Q: How does a binder grip a surface that mixes greasy side chains with many negative charges? The target is a DUF2092 domain-containing protein from Flavobacteriaceae.

Target: MKVFAFAWALVLPFCAFAQTPQPEAKDPTAILILDQMADVIGDLESCSFSLETSHDVMDQDHGFLKNYAYEKVYLDGPNKLMVEIKGTKGKRGFWYNGSELDYYSYKENNYVSIPAPASTLAMIDSINAKYDITFPAADFFYPSLTDDIIEAFDSIQFVGKRMVDGQECFLIKTSNAKMDMLLYVANDAYRLPKRHVIKYKEKNGKQYEATFSDWQLNPNIPNAIFEFKAPASARQISIQAKK

Starting 94-residue minibinder: GHHKPKIFTPEELEELLEAALEVAEDAEEQYEELEEYIEENPDAPEEYKLGAEILEQFKEFAKKLIEKFEKDPQKYGERLEKIVNAGRQYLARF

Predicted structure:
Amino acid sequence: MKVFAFAWALVLPFCAFAQTPQPEAKDPTAILILDQMADVIGDLESCSFSLETSHDVMDQDHGFLKNYAYEKVYLDGPNKLMVEIKGTKGKRGFWYNGSELDYYSYKENNYVSIPAPASTLAMIDSINAKYDITFPAADFFYPSLTDDIIEAFDSIQFVGKRMVDGQECFLIKTSNAKMDMLLYVANDAYRLPKRHVIKYKEKNGKQYEATFSDWQLNPNIPNAIFEFKAPASARQISIQAKK
Amino acid sequence: GHHKPKIFTPEELEELLEAALEVAEDAEEQYEELEEYIEENPDAPEEYKLGAEILEQFKEFAKKLIEKFEKDPQKYGERLEKIVNAGRQYLARF
């Protein structure tokens, strides 16, 4: 098109004005903020927080519906995790004590006990690989977080500031062929994640959202929080490995 | 998978500390220049004020991370290296 070709010719002086910056696919401001967030989380010896989550599901008869859940998460050291979930399948829990992962459904009154690796991150990786189980927000606790984002996304943008539930946040947007991601990081000394949104491109635009609240940093958490004791009437069941 | 931790040699640690101190000093200088410009130009675009805010936060974060690194260099080496690299790219915009 001659208009665009002519505009390119007129852009030569723009390129000649000392190295005109190419738009960076991966914005250094966003990467700085991600590294700051990862550093704060990486120094936590223990923590707890709440999550409000939603995700889209396709219902055969009613189209897209949105499932909500409320979660409470406890982490201690490299080897203890407890997650309580209140969602569309009722109340459920996961307990990891450093060697065993237990799952309990209060509604069904059944549980699963699985041997697990000796660290929380190794357990999360193993359980995902074997059973396709995911723990929301787990990615934020990997030391490789920023590297993983840089590798996974073609575009990383610093959007600016946005308010989330009365908290001023920096907004980071990332994008690749499969998804757009929005990450809201608190604009304060704690630099903690506040909201995480994923819009999938190939799943008919399904969305996932998680909002963090009630962070407790380095609390003393009783060890009993991470130990599961099955009710006497509960039925032990098994889950099928993915392959 | 996840990234394996890097083990730094003493020479690499020394070079990393020197690089980090240079980045922190450059951030301080650029922050002071940007703040002076904003003070002299009350109508400066909001982008400049946001940039000064982020730069102030970065310089303070870098100082704290350098302190952690000096106490435990192998634990904080990769974090400091990431901040040096990202900080250099960020500062080059000014």
């Amino acid at each position: 098109m001659k208009v665009f070709a002519f505009a390119w010719a007129l852009v030569l002086p723009f390129c000649a004005f000392a190295q005109t910056p190419q738009p960076e696919a991966k914005d250094p401001t966003a990467i700085l903020i991600l590294d700051q967030m990862a550093d704060v989380i990486g120094d936590l010896e223990s923590c707890s927080f709440s999550l409000e989550t939603s995700h889209d599901v396709m219902d055969q008869d009613h189209g897209f519906l949105k499932n909500y859940a409320y979660e409470k998460v406890y982490l201690d050291g490299p080897n203890k995790l407890m997650v309580e979930i209140k969602g569309t399948k009722g109340k459920r829990g996961f307990w990891y004590n450093g060697s065993e992962l237990d799952y309990y459904s209060y509604k069904e009154n059944n549980y699963v006990s699985i041997p697990a690796p000796a660290s929380t991150l190794a357990m999360i990786d193993s359980i995902n690989a074997k059973y396709d189980i995911t723990f929301p927000a787990a990615d934020f606790f990997y030391p490789s977080l920023t590297d993983d984002i840089i590798e996974a996304f073609d575009s990383i943008q610093f959007v600016g500031k946005r308010m989330v539930d009365g908290q001023e946040c920096f907004l980071i947007k990332t994008s690749n062929a499969k998804m757009d991601m929005l990450l809201y990081v608190a604009n304060d000394a704690y630099r903690l994640p506040k909201r995480h949104v994923i819009k999938y491109k190939e799943k008919n635009g399904k969305q996932y959202e998680a909002t963090f609240s009630d962070w407790q940093l380095n609390p003393n958490i009783p060890n009993a929080i991470f130990e599961f004791k099955a009710p006497a009437s509960a039925r032990q069941i098994s889950i099928q490995a993915k392959k | 998978g996840h990234h394996k931790p890097k083990i730094f040699t003493p020479e690499e640690l020394e070079e990393l500390l020197e690089a980090a101190l240079e980045v922190a000093e450059d951030a301080e200088e650029q922050y002071e220049e940007l703040e002076e410009y904003i003070e002299e130009n009350p109508d400066a675009p909001e982008e400049y004020k946001l940039g000064a805010e982020i730069l102030e936060q970065f310089k303070e974060f870098a100082k704290k991370l350098i302190e952690k690194f000096e106490k435990d260099p192998q634990k904080y080496g990769e974090r400091l290296e990431k901040i040096v690299n990202a900080g250099r790219q960020y500062l080059a915009r000014f």

A: Burying nonpolar surface is generally favorable, while burying a charge without a partner is costly. This binder meets the site through helices 2 and 3 and its N-terminal loop. All structures and outcomes here are computed, not measured.

Q: Were the binder to carry A86M+R93I, how would it fare against the starting reference?

A: Likely far worse. In helix 3, Met86 adds target Ile31 to alanine's contact with Leu32, but Ile93 loses arginine's salt bridge to target Asp27 and hydrogen bond to Thr29. The binder shifts, perhaps for want of that polar anchor.

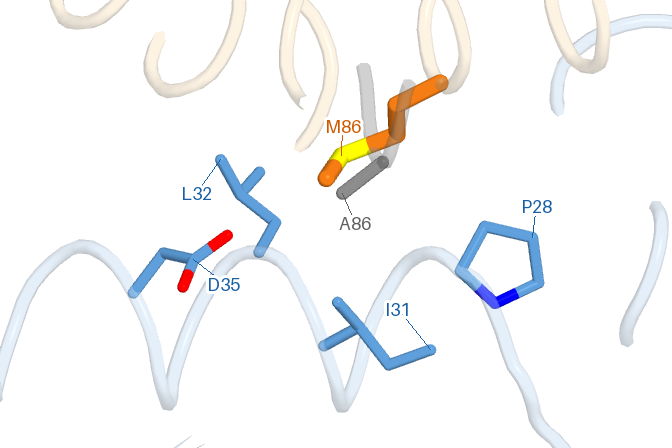
A86M beside target Ile31 and Leu32, with the old side chain gray, the new one orange and target residues blue. These views use one predicted model apiece and draw its polar contacts as dashes; the discussion ignores those that don't recur across predictions.

Q: Is I54L+R79M expected to keep, gain or lose binding?

A: It is predicted to gain, and becomes the reference. Leu54 in helix 2 keeps isoleucine's contacts with target Thr29, Phe158 and Phe170. Met79 in helix 3 gives up salt bridges to target Asp39 and Asp43 to lie along Asp35, Ala38 and Asp39. Neither substitution can be credited alone.

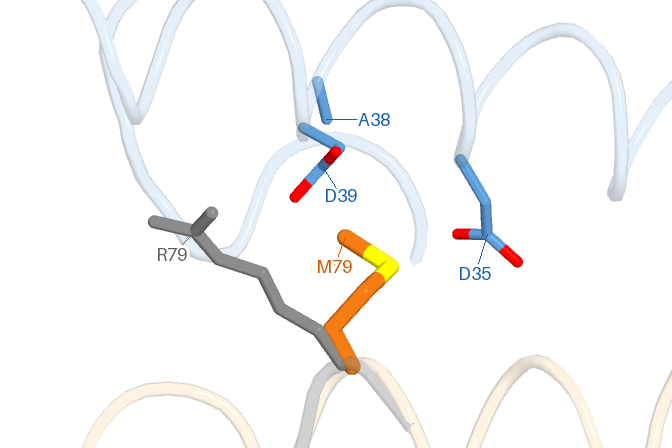
R79M beside target Asp35, Ala38 and Asp39.

Q: Would L54R+R93E lose grip?

A: Yes, its predicted grip loosens greatly, and no reliable bound arrangement emerges. Plausibly, Arg54 brings charge to the target's nonpolar Phe158 and Phe170, while Glu93 repels target Asp27.

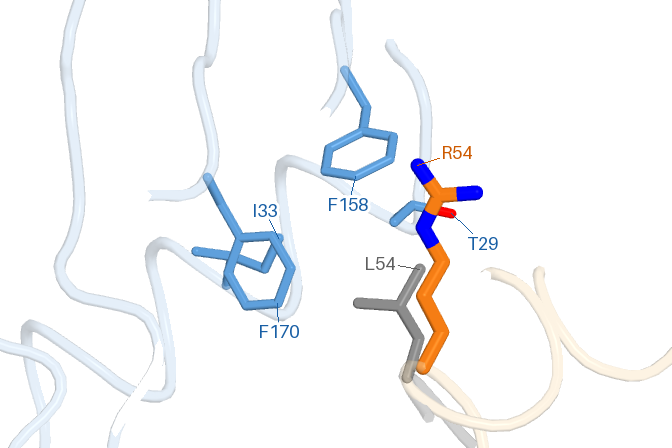
L54R overlaid on the reference pose, near target Phe158 and Phe170.

Q: How would E53G+K82D fare?

A: Likely worse than the reference. Gly53 in helix 2 loses glutamate's salt bridge to target Lys161 and hydrogen bond to Asn187. Position 82 in helix 3 switches its salt bridge from target Asp147 to Arg191, and the binder moves.

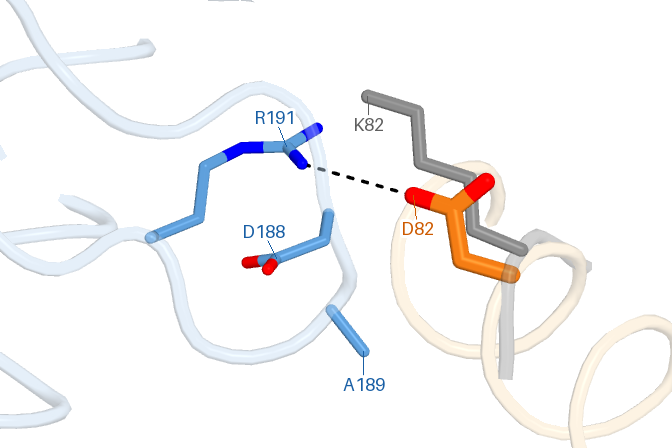
K82D beside target Asp188, Ala189 and Arg191.

Q: Should H2R+H3R keep, gain or lose binding?

A: It is predicted to keep it, and the reference stands. In the binder's loop, Arg3 forms a salt bridge with target Asp147, but Arg2 leaves target Tyr142 and Ser144. The changes may cancel.

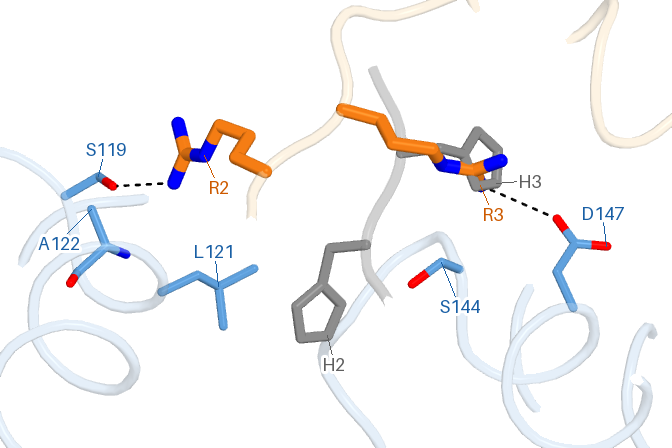
H2R+H3R near target Leu121, Ala122, Ser144 and Asp147.

Q: Would G1D+E22K loosen the grip?

A: Yes, according to the prediction. Binder Gly1 only grazes target Ser144 and Asp148, and Asp1 has no lasting contact, nor does either residue at position 22 in helix 1. Some packing on target Pro28 and Thr29 disappears elsewhere, but the local contacts do not explain the result.

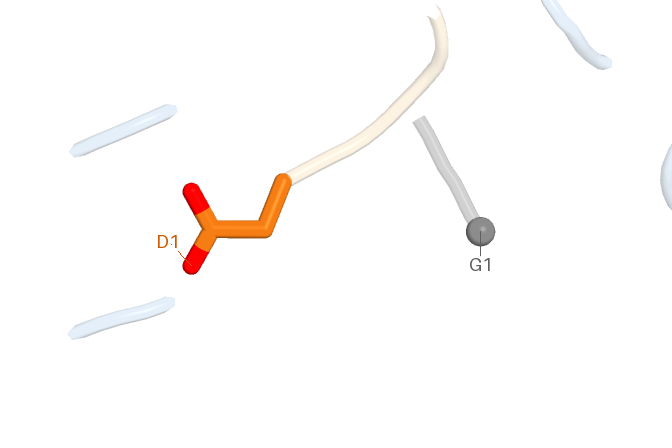
G1D, with no target residue close enough to draw.

Q: How would A19Y+Y90W compare with the reference?

A: Likely far worse. Position 19 in helix 1 stays off the target. Trp90 in helix 3 keeps tyrosine's contacts with target Pro28, Thr29 and Leu32 and adds a hydrogen bond to Thr29. Yet the binder shifts and its Leu54 leaves that threonine, possibly because of the added bulk.

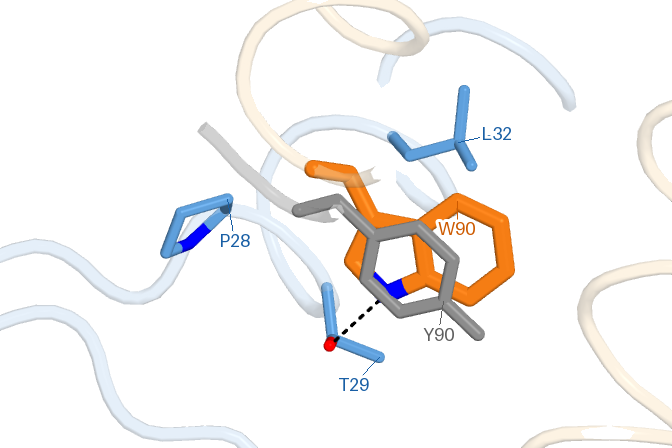
Y90W beside target Pro28, Thr29 and Leu32.

Q: What is expected of binding with M79F+Y90L?

A: A large predicted loss. Phe79 touches the same target residues as methionine, whereas Leu90 loses target Leu32 and scarcely reaches Pro28 and Thr29. Leucine may be too short to replace the ring.

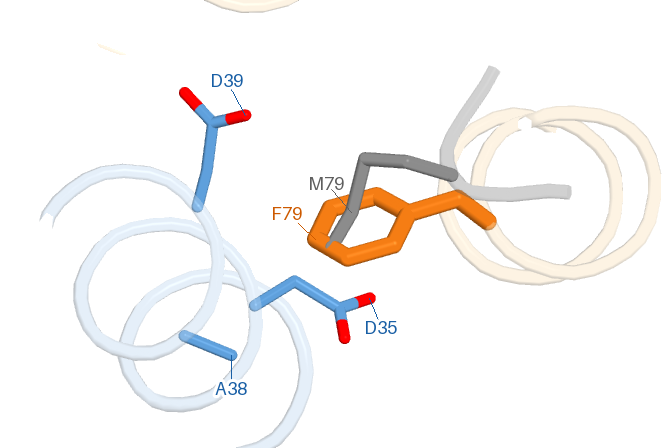
M79F beside target Asp35, Ala38 and Asp39.

Q: Would the F58W+M79R mutant lose grip?

A: Yes, its modelled grip loosens greatly. Arg79 regains its salt bridges and Trp58 in helix 2 still meets target Leu32, but binder Leu54 leaves target Thr29 and Phe158. The larger ring may disturb how that helix sits.

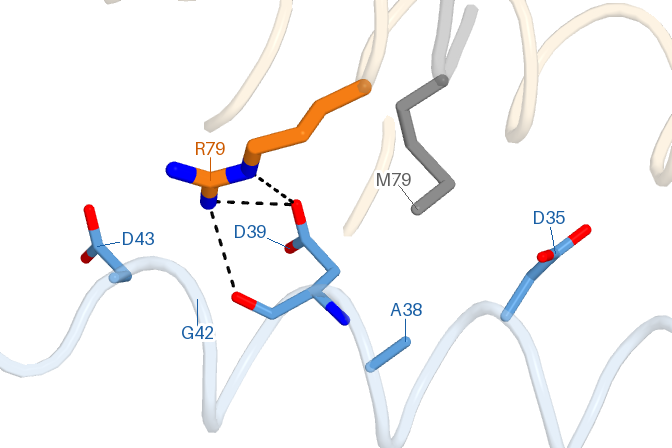
M79R beside target Asp39, Gly42 and Asp43.

Q: How would the binder fare with F58A+K75R?

A: Likely worse. Arg75 in helix 3 turns a glancing contact with target Asp43 into a salt bridge, but Ala58 hardly reaches target Leu32, where phenylalanine rests. The new charge pair apparently cannot make up for lost packing.

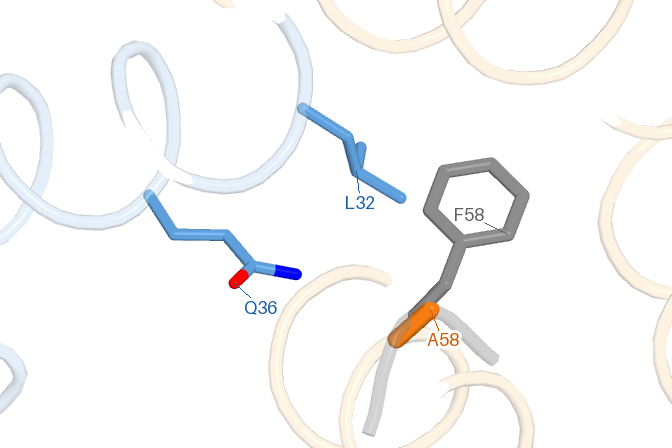
F58A beside target Leu32 and Gln36.

Q: Is H2R+M79R likely to keep, gain or lose binding?

A: It is expected to keep it, so the reference is unchanged. Arg2 stays against target Tyr142 and pairs with Asp139 and Asp148, while Arg79 again pairs with target Asp39 and Asp43. The added salt bridges bring no net gain, perhaps because these charges must shed water to meet.

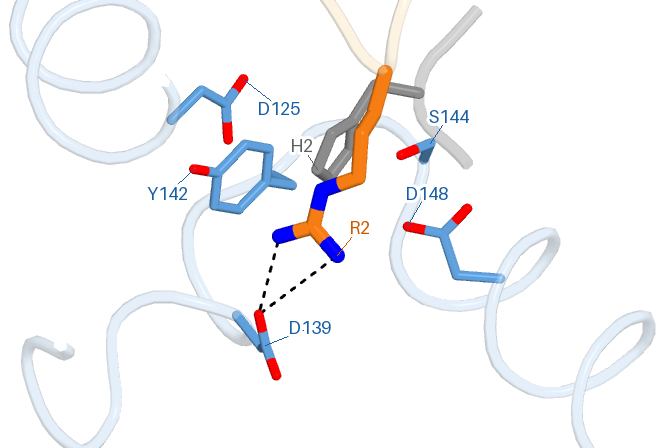
H2R near target Asp139, Tyr142 and Asp148.

Q: Would E14Y+F61H weaken the grip?

A: Yes, a looser grip is predicted. Position 14 in helix 1 makes no stable contact either way. In helix 2, His61 keeps target Gln36 but loses phenylalanine's contact with Asp39, which also loses its salt bridge to binder Lys68. A smaller, more polar ring may fit less well.

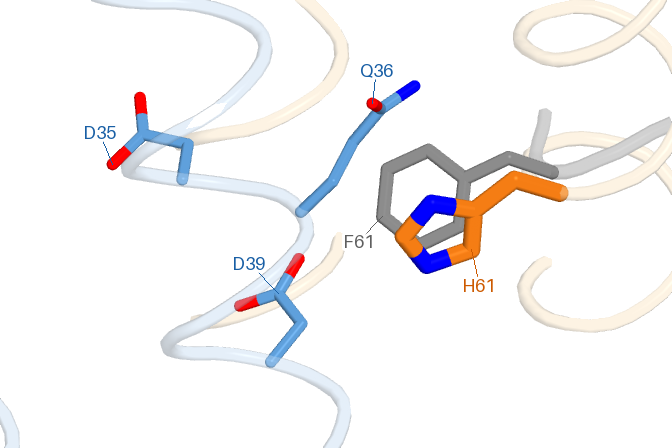
F61H beside target Asp35, Gln36 and Asp39.

Q: How would E18V+K68Q fare against the reference?

A: Likely far worse, with no dependable placement on the target. In the reference, Glu18 in helix 1 lies off the interface, while Lys68 in helix 2 pairs with target Asp39 and Asp43. Losing that positive charge is a plausible cause, though Val18 may contribute.

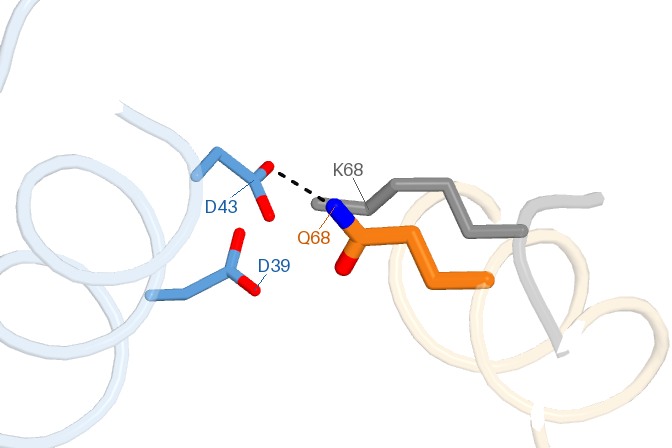
K68Q with target Asp39 and Asp43.

Q: Would M79F+R88Q keep, gain or lose binding?

A: It is predicted to lose binding. Phe79 touches target Asp39 and Gly42, giving up methionine's contacts with Asp35 and Ala38. Position 88 in helix 3 has no steady partner before or after. A rigid ring may follow this surface less well than a flexible chain.

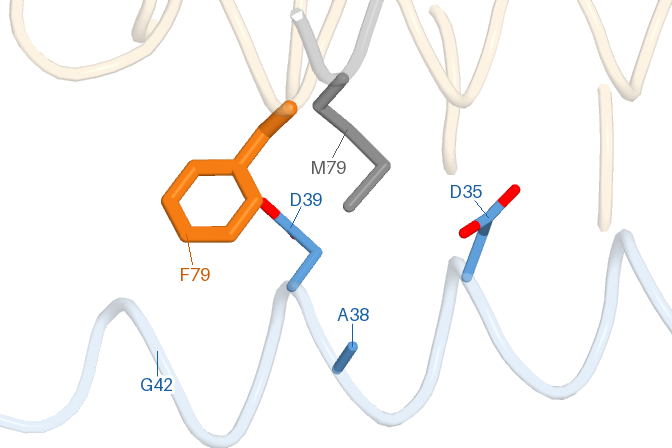
M79F near target Asp35, Ala38, Asp39 and Gly42.

Q: Would F58H+F61M lose grip?

A: Yes, its computed grip is far looser. His58 still touches target Leu32, but Met61 retains only target Gln36. The binder shifts, and its Gln57 loses a hydrogen bond to target Asn187. The two phenylalanines probably help seat helix 2.

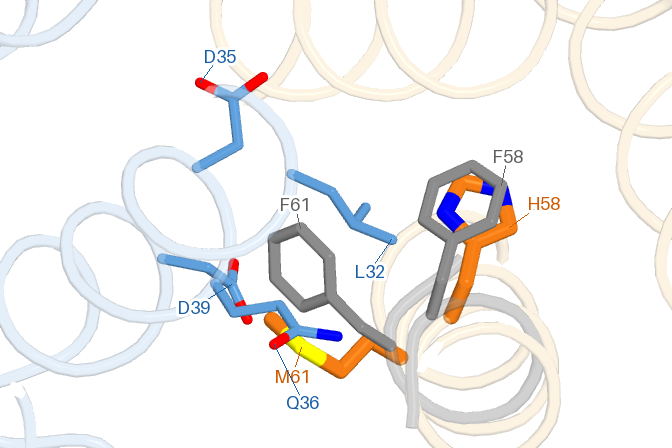
F58H+F61M beside target Leu32, Gln36 and Asp39.

Q: How would L54I+K82R fare?

A: Likely better, and it becomes the reference. Arg82 keeps lysine's salt bridge to target Asp147, adds another to Asp35, and lies against Ile31, Thr146 and Ile150. Ile54 holds target Thr29 and Phe170 but loses Phe158. Arginine's reach and broad charged tip may explain the gain, though no mutant isolates it.

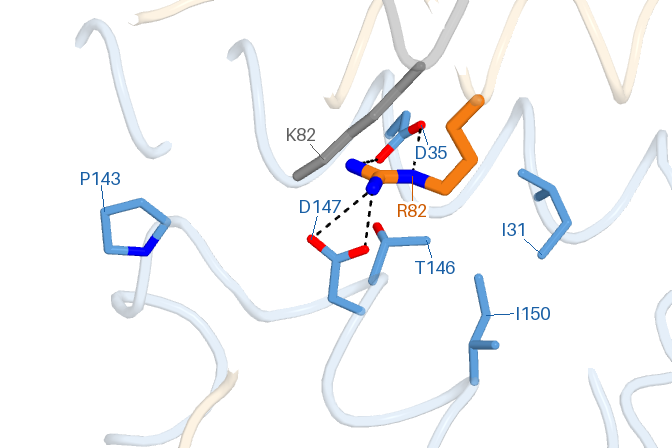
K82R among target Ile31, Asp35, Thr146, Asp147 and Ile150.

Q: Which design is best overall?

A: That mutant, which is predicted to bind far better than the start. With position 54 back to isoleucine, its net change is R79M+K82R.

Final sequence: GHHKPKIFTPEELEELLEAALEVAEDAEEQYEELEEYIEENPDAPEEYKLGAEILEQFKEFAKKLIEKFEKDPQKYGEMLERIVNAGRQYLARF

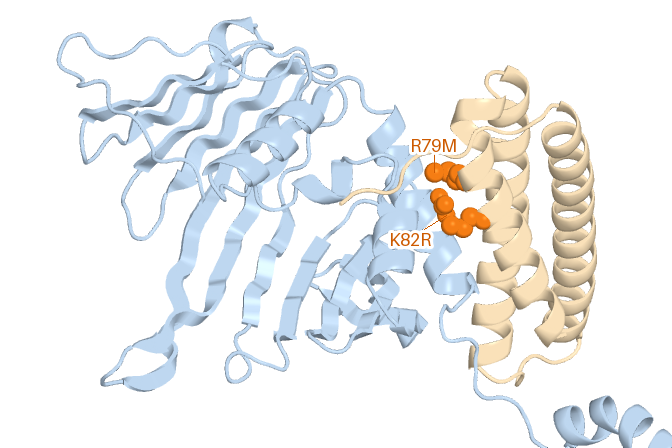
The final complex, with the target pale blue, the binder pale orange and the R79M+K82R side chains as orange spheres.

Q: What does this target want from a binder?

A: The predictions favor a nonpolar center bordered by well-placed charges, although paired substitutions leave individual roles uncertain. The center takes isoleucine or leucine at binder position 54, near target Phe170, phenylalanines at 58 and 61, along target Leu32 and Gln36, and tyrosine at 90, against target Pro28. A flexible chain suits position 79, with methionine in the best design.

Around this center, they favor binder Lys68 facing target Asp39 and Asp43, Arg82 between target Asp35 and Asp147, Arg93 at target Asp27, and Glu53 at target Lys161. They argue against removing or reversing those charges, putting charge at 54 or a ring at 79, and resizing the central aromatics. Extra salt bridges are no assurance of better predicted binding, especially when packing is lost.